# Editing a minibinder against a short chain dehydrogenase

The target is a short chain dehydrogenase from Actinomycetes.

Target sequence: MYCAGVGILRPLAELDAADWRRTFDTNVVGAALVTKAALPHLTASNGTVAYLSSISASFTDPWPGLGAYVVSKAALDKLIEAWRAEHGSVGFTRVVVGNCVGGEGASATSLTAEWDQDLAARFYPAWMAKGYVNSDFLDVDEIVRVIANLLENRAGTSIPSITITARSIAASS

Starting binder sequence: SSFNLVLYIRLGDVIFKIVIFSDDDFTAKIFVFDPDGNVYLLLEPFYDDDDGDFLDASLTVVDDDR

Backbone model:
């Protein structure tokens, strides 16, 4: 079970248009179109959507090498706000997650195996030096439990955003 | 390649998990998981000749019982 997903690892200067389209088709267009298709049902039931976003787009500075992913998640963050602005009877929650086992880490053999390992070896120390990653990972089951709880909220309650990180991840505060 | 987005949708008392990801030929696929573990795959991916409104396509139930 994956939390926020995994993006293309490549310097911005080396991305091609297909890389950008694939990233945005998943994280932005897919989110928009799924929400659109669900909207009549969401409106009828005063339902809620919770979208998994990343600390790399809103909590930390952009992570070198994940720029396309970071930009797509920032666009997703704004899309969530736009949906909320247009449909006050529906809940639209941004769930910002840090590094977790089962999302970014536990599926490393399946999700990060396609990364250029030379690039990963170059960027990982930079991420460590900035405090973006460390040995403390979130538990996927804990994140799912939080999401299940927020989705049980009464129709009159809005939770626009929550941020879940390991306690050792330092924000710029 | 496994580029994905996860979102959860509550409709009434039912929570659906939706996974959106791009496969190796850059075709985005949308999988919908209901609470009983049934998996649904949308037949038309993100872009088609009908102005990219692919979520008007019928859901097809994918039986994942093994």
């Amino acid at each position: 079970m994956y939390c926020a997903g995994v993006g293309i690892l490549r310097p911005l200067a080396e991305l091609d248009a297909a890389d950008w389209r694939r990233t945005f088709d998943t994280n932005v267009v897919g989110a928009a179109l799924v929400t659109k298709a669900a909207l009549p049902h969401l409106t009828a039931s005063n339902g809620t959507v919770a979208y998994l976003s990343s600390i790399s787009a809103s909590f930390t500075d952009p992570w070198p090498g994940l720029g396309a992913y970071v930009v797509s998640k920032a666009a997703l963050d704004k899309l969530i706000e736009a949906w909320r602005a247009e449909h006050g009877s529906v809940g639209f929650t941004r769930v910002v997650v840090g590094n977790c086992v089962g999302g970014e880490g536990a599926s490393a053999t399946s999700l990060t195996a396609e990364w250029d390992q030379d690039l990963a070896a170059r960027f990982y120390p930079a991420w460590m030096a900035k405090g973006y990653v460390n040995s403390d990972f979130l538990d996927v089951d804990e994140i799912v439990r939080v999401i299940a709880n927020l989705l049980e909220n009464r129709a009159g309650t809005s939770i626009p955003s929550i941020t879940i990180t390991a306690r050792s991840i330092a924000a710029s505060s | 390649s496994s580029f994905n987005l996860v979102l959860y949708i509550r409709l009434g008392d039912v929570i659906f998990k939706i996974v959106i990801f791009s496969d190796d030929d850059f075709t985005a696929k949308i999988f919908v998981f209901d609470p009983d573990g049934n998996v649904y795959l949308l037949l038309e991916p993100f872009y088609d000749d009908d102005d990219g409104d692919f979520l008007d396509a019928s859901l097809t139930v994918v039986d994942d019982d093994r």

However plausible they seem, all structures and binding effects here are computed predictions, not measurements.

## F46D

Q: Is the F46D mutant worth synthesizing if my goal is tighter binding?

A: Probably not; predicted binding looks unchanged. The binder's F46, on its fourth strand, rests against the target's helical G30, whereas aspartate finds no lasting partner. That contact seems dispensable, and the starting design remains the current lead.

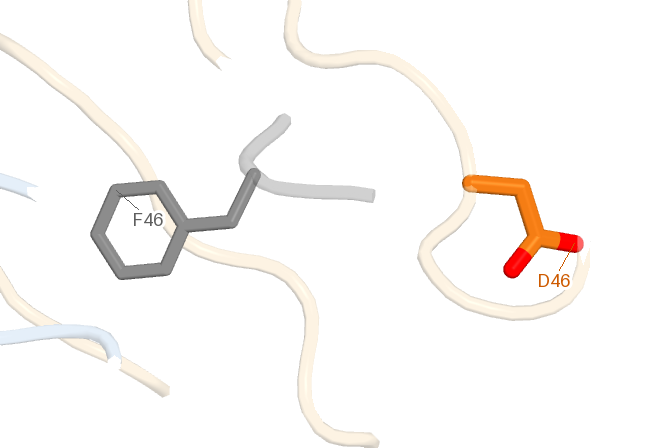
F46D, with the old binder laid onto the new pose and no target residue near enough to draw; close-ups show old side chains in gray, new ones in orange and target residues in blue. In every panel, a dashed line is a polar contact in that particular model; the discussion ignores those that don't recur across predictions.

## V6T+L11I

Q: Would swapping the current lead for V6T+L11I improve our hit?

A: Yes, a predicted improvement, and both edits carry forward. On the binder's first strand, T6 keeps valine's backbone pairing and side-chain contact with the target's L52. I11 stays against the target's H41 but lets go of L42. Both new residues are beta-branched, which suits a strand, but the contacts do not explain the gain.

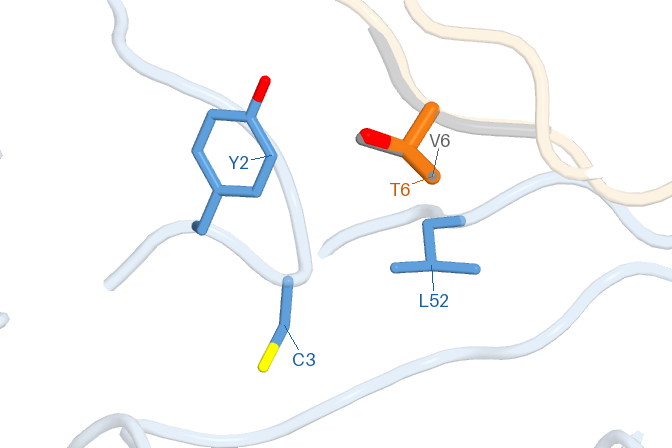
V6T beside the target's Y2, C3 and L52.

## Y8L+F46A

Q: We are deciding which designs to keep, so should Y8L+F46A bind worse than the current lead?

A: Yes, it is predicted to bind worse. The binder's Y8, on the first strand, lies across the target's L52, I147 and L151; leucine retains only I147 and the backbone bond to A50. A46 makes no stable contact, and the pose shifts. Since F46D was tolerated, losing the ring at position 8 is the likelier cause.

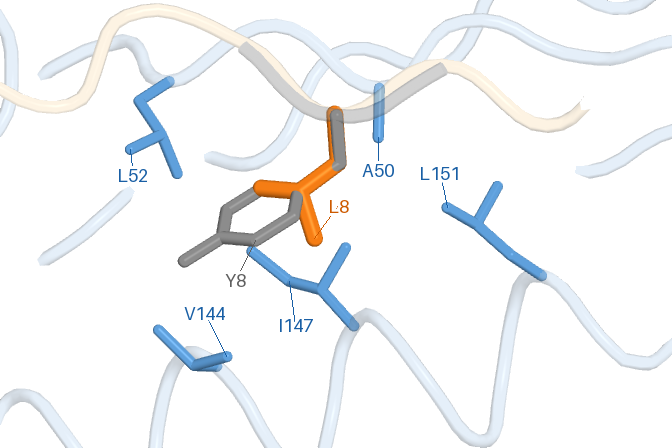
Y8L among the target's A50, L52, V144, I147 and L151.

## L7M+I9Y

Q: Is L7M+I9Y worth making for tighter binding?

A: No, it is expected to bind worse. On the binder's first strand, M7 keeps the target's Y51 but trades V34 and V49 for A31. Y9 keeps isoleucine's contacts with the target's L42 and V49, adds V34 and A38, and hydrogen-bonds to T35. Despite the extra contacts, these longer side chains may fit poorly between the target's strand and helix.

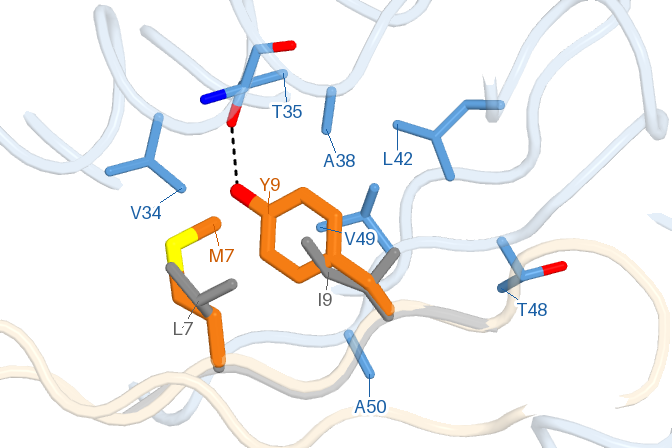
I9Y and L7M near the target's V34, T35, A38, L42 and V49.

## T6I+V19I

Q: Would T6I+V19I be an upgrade on the current lead?

A: No, the predicted change is lateral, and neither edit is kept. The binder's I6 preserves the pairing with the target's L52 and adds contact with Y2, while second-strand position 19 stays off the target. Threonine's hydroxyl appears unnecessary.

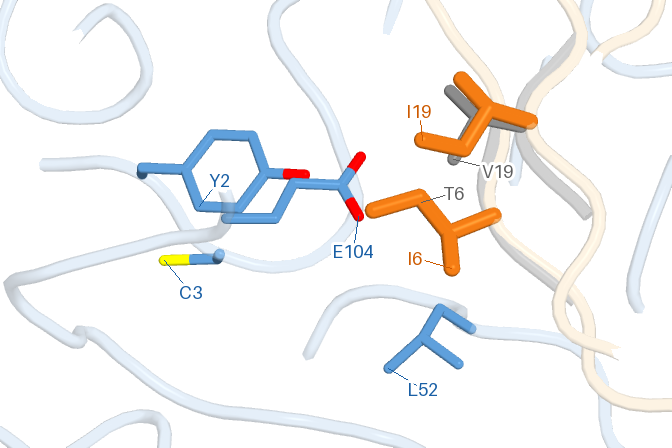
T6I and V19I, with the target's Y2, C3, L52 and E104.

## I20A

Q: Should we expect I20A to bind worse than the current lead?

A: Yes, the prediction is worse. From the binder's second strand, I20 covers the target's helical G30 and V34, while alanine only grazes T26. Glycine leaves room on a helix surface, and a methyl group probably cannot fill it in this design.

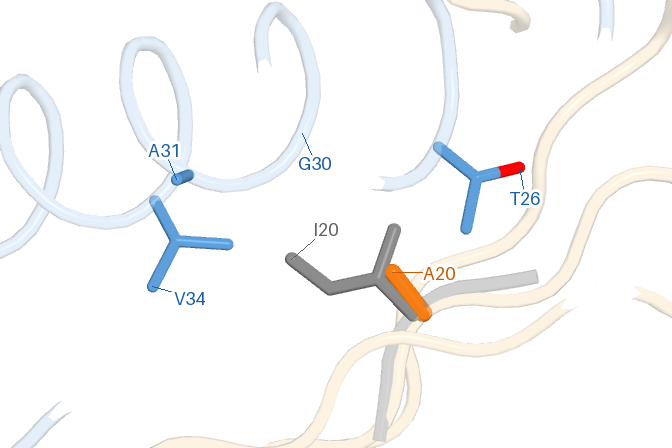
I20A facing the target's T26, G30, A31 and V34.

## L7R

Q: Does L7R merit synthesis if I want a tighter binder?

A: No, it is predicted to bind far worse. The binder's L7 nestles among the target's V34, V49 and Y51. With arginine, the binder cannot be placed reliably, plausibly because burying a charge among these hydrophobic residues is costly.

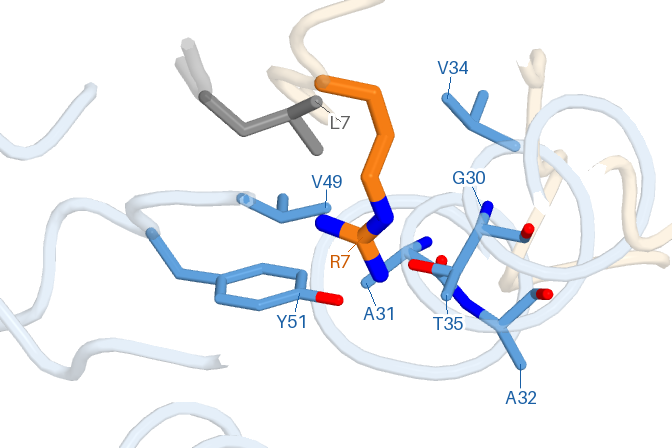
L7R, laid onto the earlier design's pose, near the target's A31, V34, V49 and Y51.

## S2R+Y8V

Q: Would switching to S2R+Y8V improve our hit?

A: No, it is a predicted setback. In the binder's N-terminal loop, R2 touches the target's E114 but loses serine's backbone hydrogen bond to it. V8 keeps the target's A50, I147 and L151 but, like leucine earlier, misses L52. This again suggests that a ring suits position 8, although S2R may contribute.

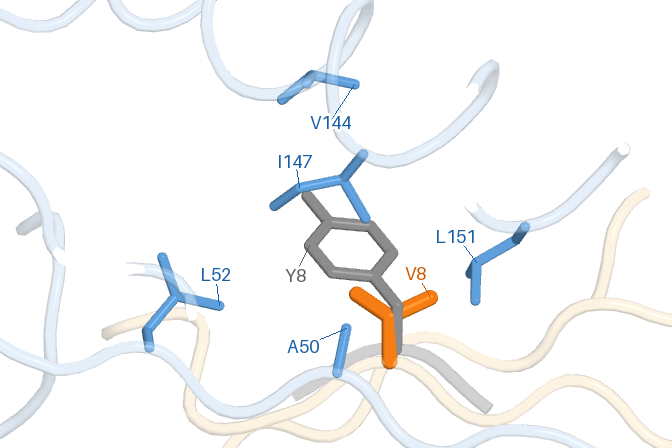
Y8V with the target's A50, L52, I147 and L151.

## I9N+S22D

Q: May I ask whether I9N+S22D should bind worse than the current lead?

A: Yes, far worse by prediction. The binder's I9 sits against the target's L42 and V49, and its second-strand S22 skims R22 and T26. The mutant has no dependable pose. A polar amide in that hydrophobic spot is a reasonable suspect, but neither edit is tried alone.

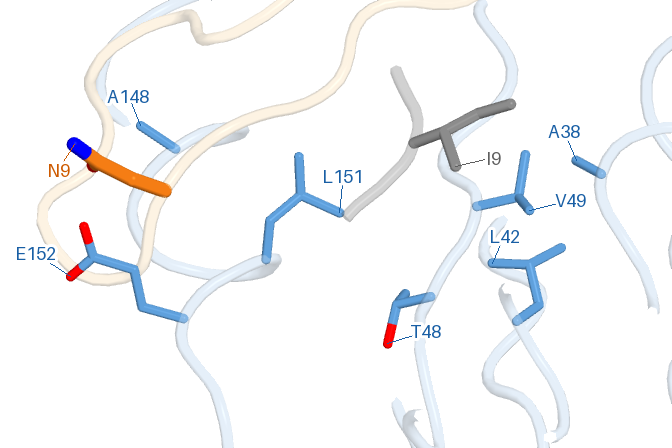
I9N, laid onto the earlier design's pose, near the target's A38, L42, V49 and L151.

## A28L

Q: Is A28L worth synthesizing for tighter binding?

A: Yes, likely worth it: predicted binding improves, and it becomes the current lead. On the binder's third strand, A28 has no persistent target contact, but leucine reaches the target's helical D25 and T26. Its extra length probably fills a gap. The binder's S22 also gains a backbone hydrogen bond to the target's R22.

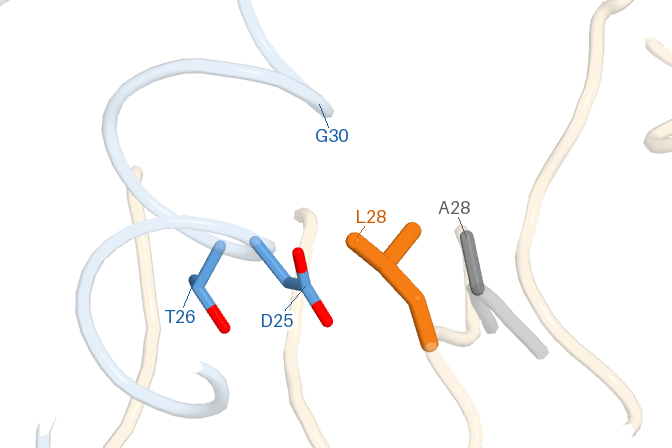
A28L beside the target's D25, T26 and G30.

## S2A+F3W+I11P+D23G

Q: Would replacing the current lead with S2A+F3W+I11P+D23G help?

A: No, it is a large predicted setback. The binder's A2 loses serine's hydrogen bonds to the target's V6 and E114, while W3 keeps I8 and R22 and trades T23 for V6 and G7. The binder's P11 still meets the target's H41 and gains a backbone bond to S45, but its G23 loses one to R22. Proline and glycine often destabilize strands, which may matter here, though no edit is isolated.

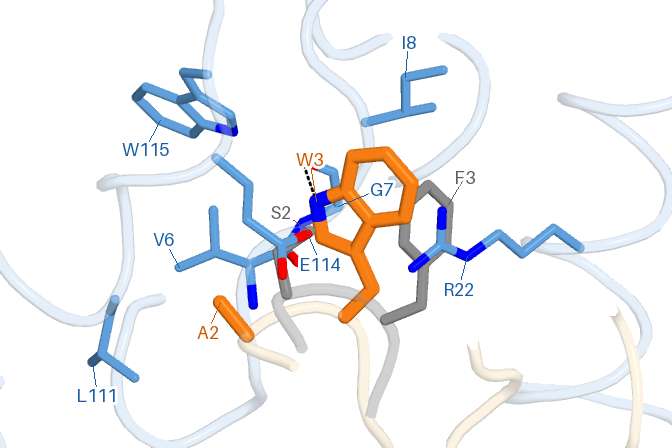
F3W and S2A near the target's V6, G7, I8, R22 and E114.

## I15F+V61L

Q: Is I15F+V61L expected to bind worse than the current lead?

A: No, it is predicted to be about the same, and the lead stays. On the binder's second strand, F15 keeps the target's L151 and adds E152. On the fifth, L61 only brushes the target's H41, which valine contacts more fully. These small changes may cancel or simply matter little.

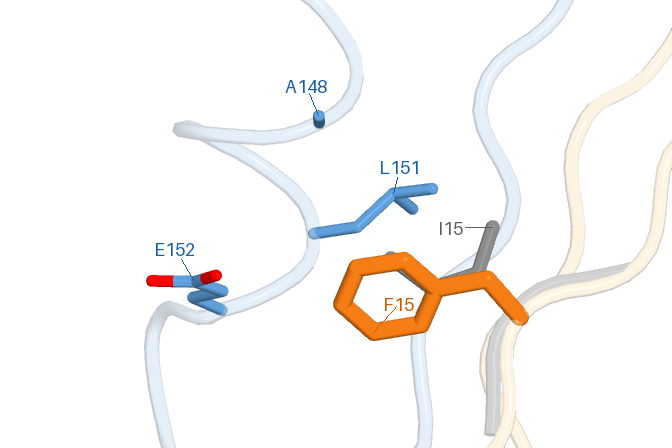
I15F next to the target's A148, L151 and E152.

## I20S

Q: Should I synthesize I20S in pursuit of tighter binding?

A: Probably not; computed binding looks unchanged, so I20 stays. Serine gives up isoleucine's contacts with the target's G30 and V34 but hydrogen-bonds to the backbone of T26. That bond, or the binder's L28 now lying nearby, may explain why serine is tolerated where alanine was not.

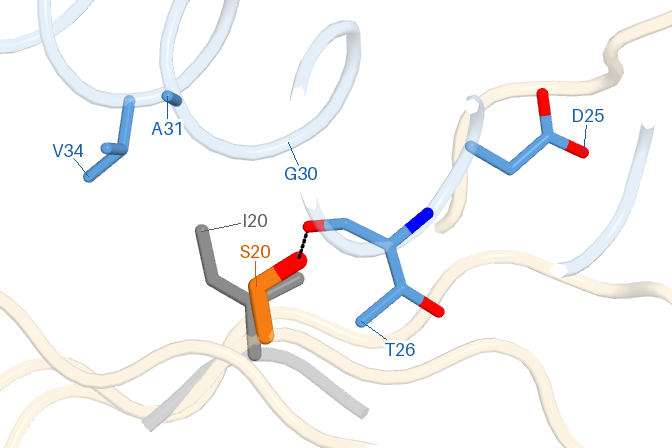
I20S facing the target's T26, G30 and V34.

## L7A

Q: Would trading the current lead for L7A improve our hit?

A: No, the predicted setback is large. The binder's A7 still touches the target's Y51 but cannot reach V49, probably leaving a cavity. Together with L7R, this suggests that the site needs both bulk and hydrophobicity.

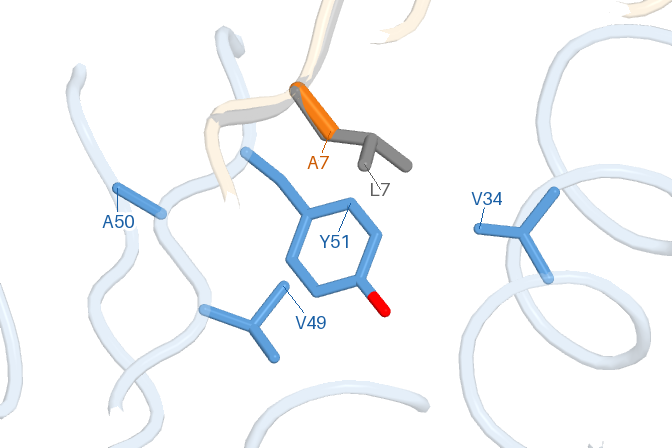
L7A near the target's V34, V49 and Y51.

## F3L+Y8F+S22E+V62I

Q: In choosing what to keep, should we expect F3L+Y8F+S22E+V62I to bind worse than the current lead?

A: No, it is predicted to bind better, and all four edits carry forward. The binder's L3 keeps the target's I8, R22 and T23 and adds G7 and T26. F8 still spans the target's L52 and I147, though it loses L151. The binder's E22 replaces serine's hydrogen bonds to the target's R22 with a salt bridge, while position 62 stays off the target. The charge pair and the flexible leucine are both plausible contributors, but cannot be separated.

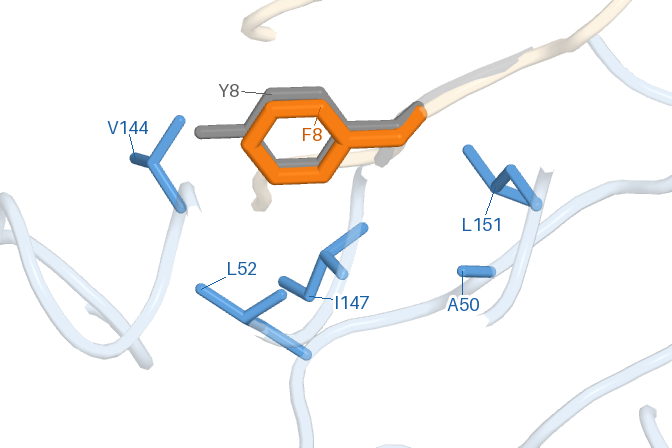
Y8F among the target's A50, L52, I147 and L151.

## I15E+I18L+F26A+L55M

Q: Is I15E+I18L+F26A+L55M worth making if I want tighter binding?

A: No, it is expected to bind far worse. The binder's E15 and L18 still meet the target's L151 and V34, respectively. Its A26 loses the ring's contact with the target's R22, and M55 loses a faint one with L33. A charge against leucine or the missing third-strand ring could each be costly.

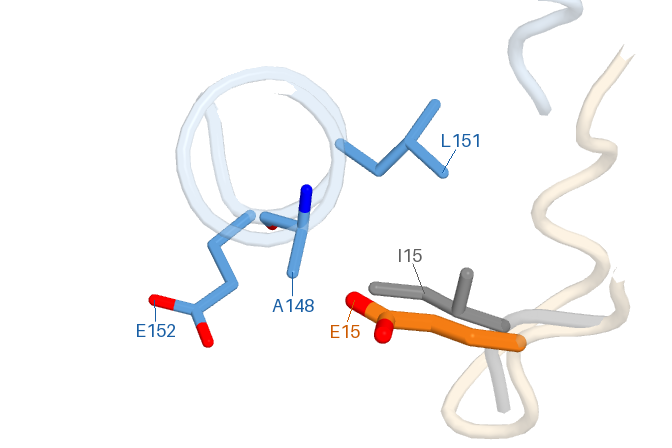
I15E beside the target's A148, L151 and E152.

## F54K+L55Y

Q: Would F54K+L55Y make a better hit than the current lead?

A: No, it is a large setback in the predictions. The binder's loop residue F54 covers the target's G30 and L33, and L55 lightly meets L33. Neither replacement holds a contact, and the binder's L28 slips off the target's D25 and T26. Lysine probably suits this nonpolar patch poorly, though L55Y may share the blame.

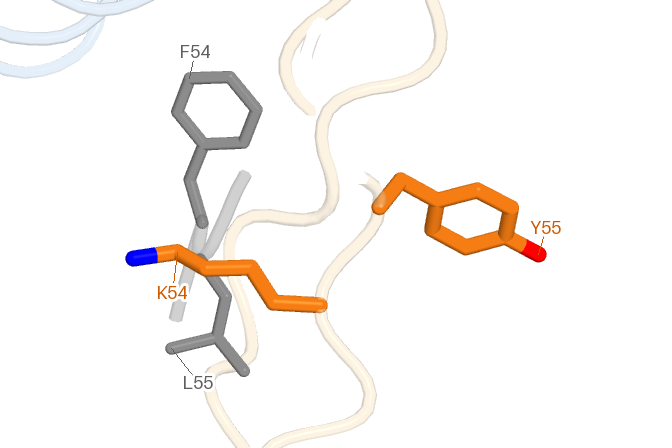
F54K and L55Y, with the old binder laid onto the new pose and no target residue near enough to draw.

## N4S

Q: Should N4S bind worse than the current lead?

A: Yes, it is predicted to be far worse. At the start of the binder's first strand, asparagine and serine both only graze the target's A4, G5, T26 and N27, so direct contacts explain little. The binder's S2 loses its backbone pairing with the target's V6, hinting that N4 helps position the N-terminus.

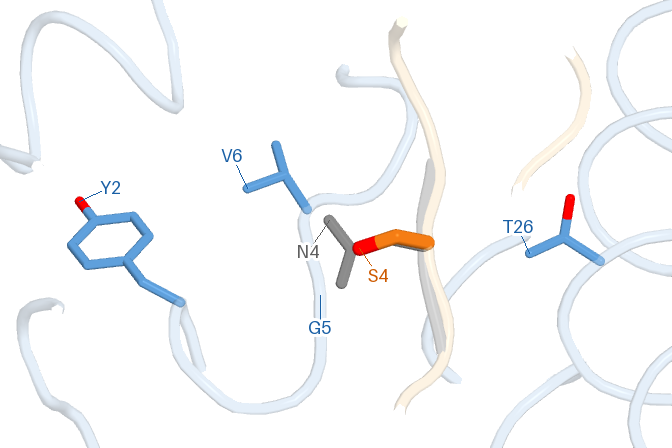
N4S near the target's Y2, G5, V6 and T26.

## What this target wants from a binder

The best design carries F3L+V6T+Y8F+L11I+S22E+A28L+V62I and is predicted to bind far better than the start.

Final binder sequence: SSLNLTLFIRIGDVIFKIVIFEDDDFTLKIFVFDPDGNVYLLLEPFYDDDDGDFLDASLTVIDDDR

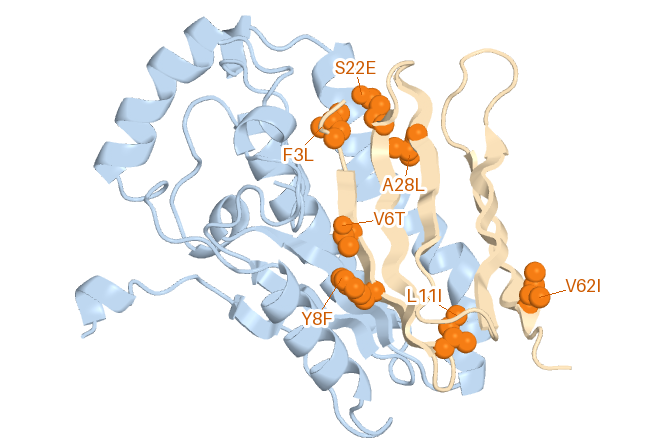
The whole final complex, with the target pale blue, the binder pale orange and the side chains that differ from the start as orange spheres.

The predictions favor a binder strand whose positions 6, 8 and 10 pair with the backbone of the target's L52, A50 and T48. Along it, they favor leucine at 7, an aromatic ring at 8 and a medium-sized hydrophobic residue at 9, with beta-branched residues doing well at 6 and 11. Binder N4 is best retained despite its light contacts.

Against the target's helix, the clearest predicted gain comes from binder L28. Binder L3, E22, F26 and F54 also belong to the favored arrangement, though the evidence comes from combined edits. Binder position 20 accepts isoleucine or, with L28 present, serine, and position 46 tolerates aspartate.

The predictions argue most firmly against shrinking or charging binder position 7. Less certainly, they disfavor losing the ring at 8, asparagine or tyrosine at 9, charges at 15 or 54, and proline or glycine within the strands.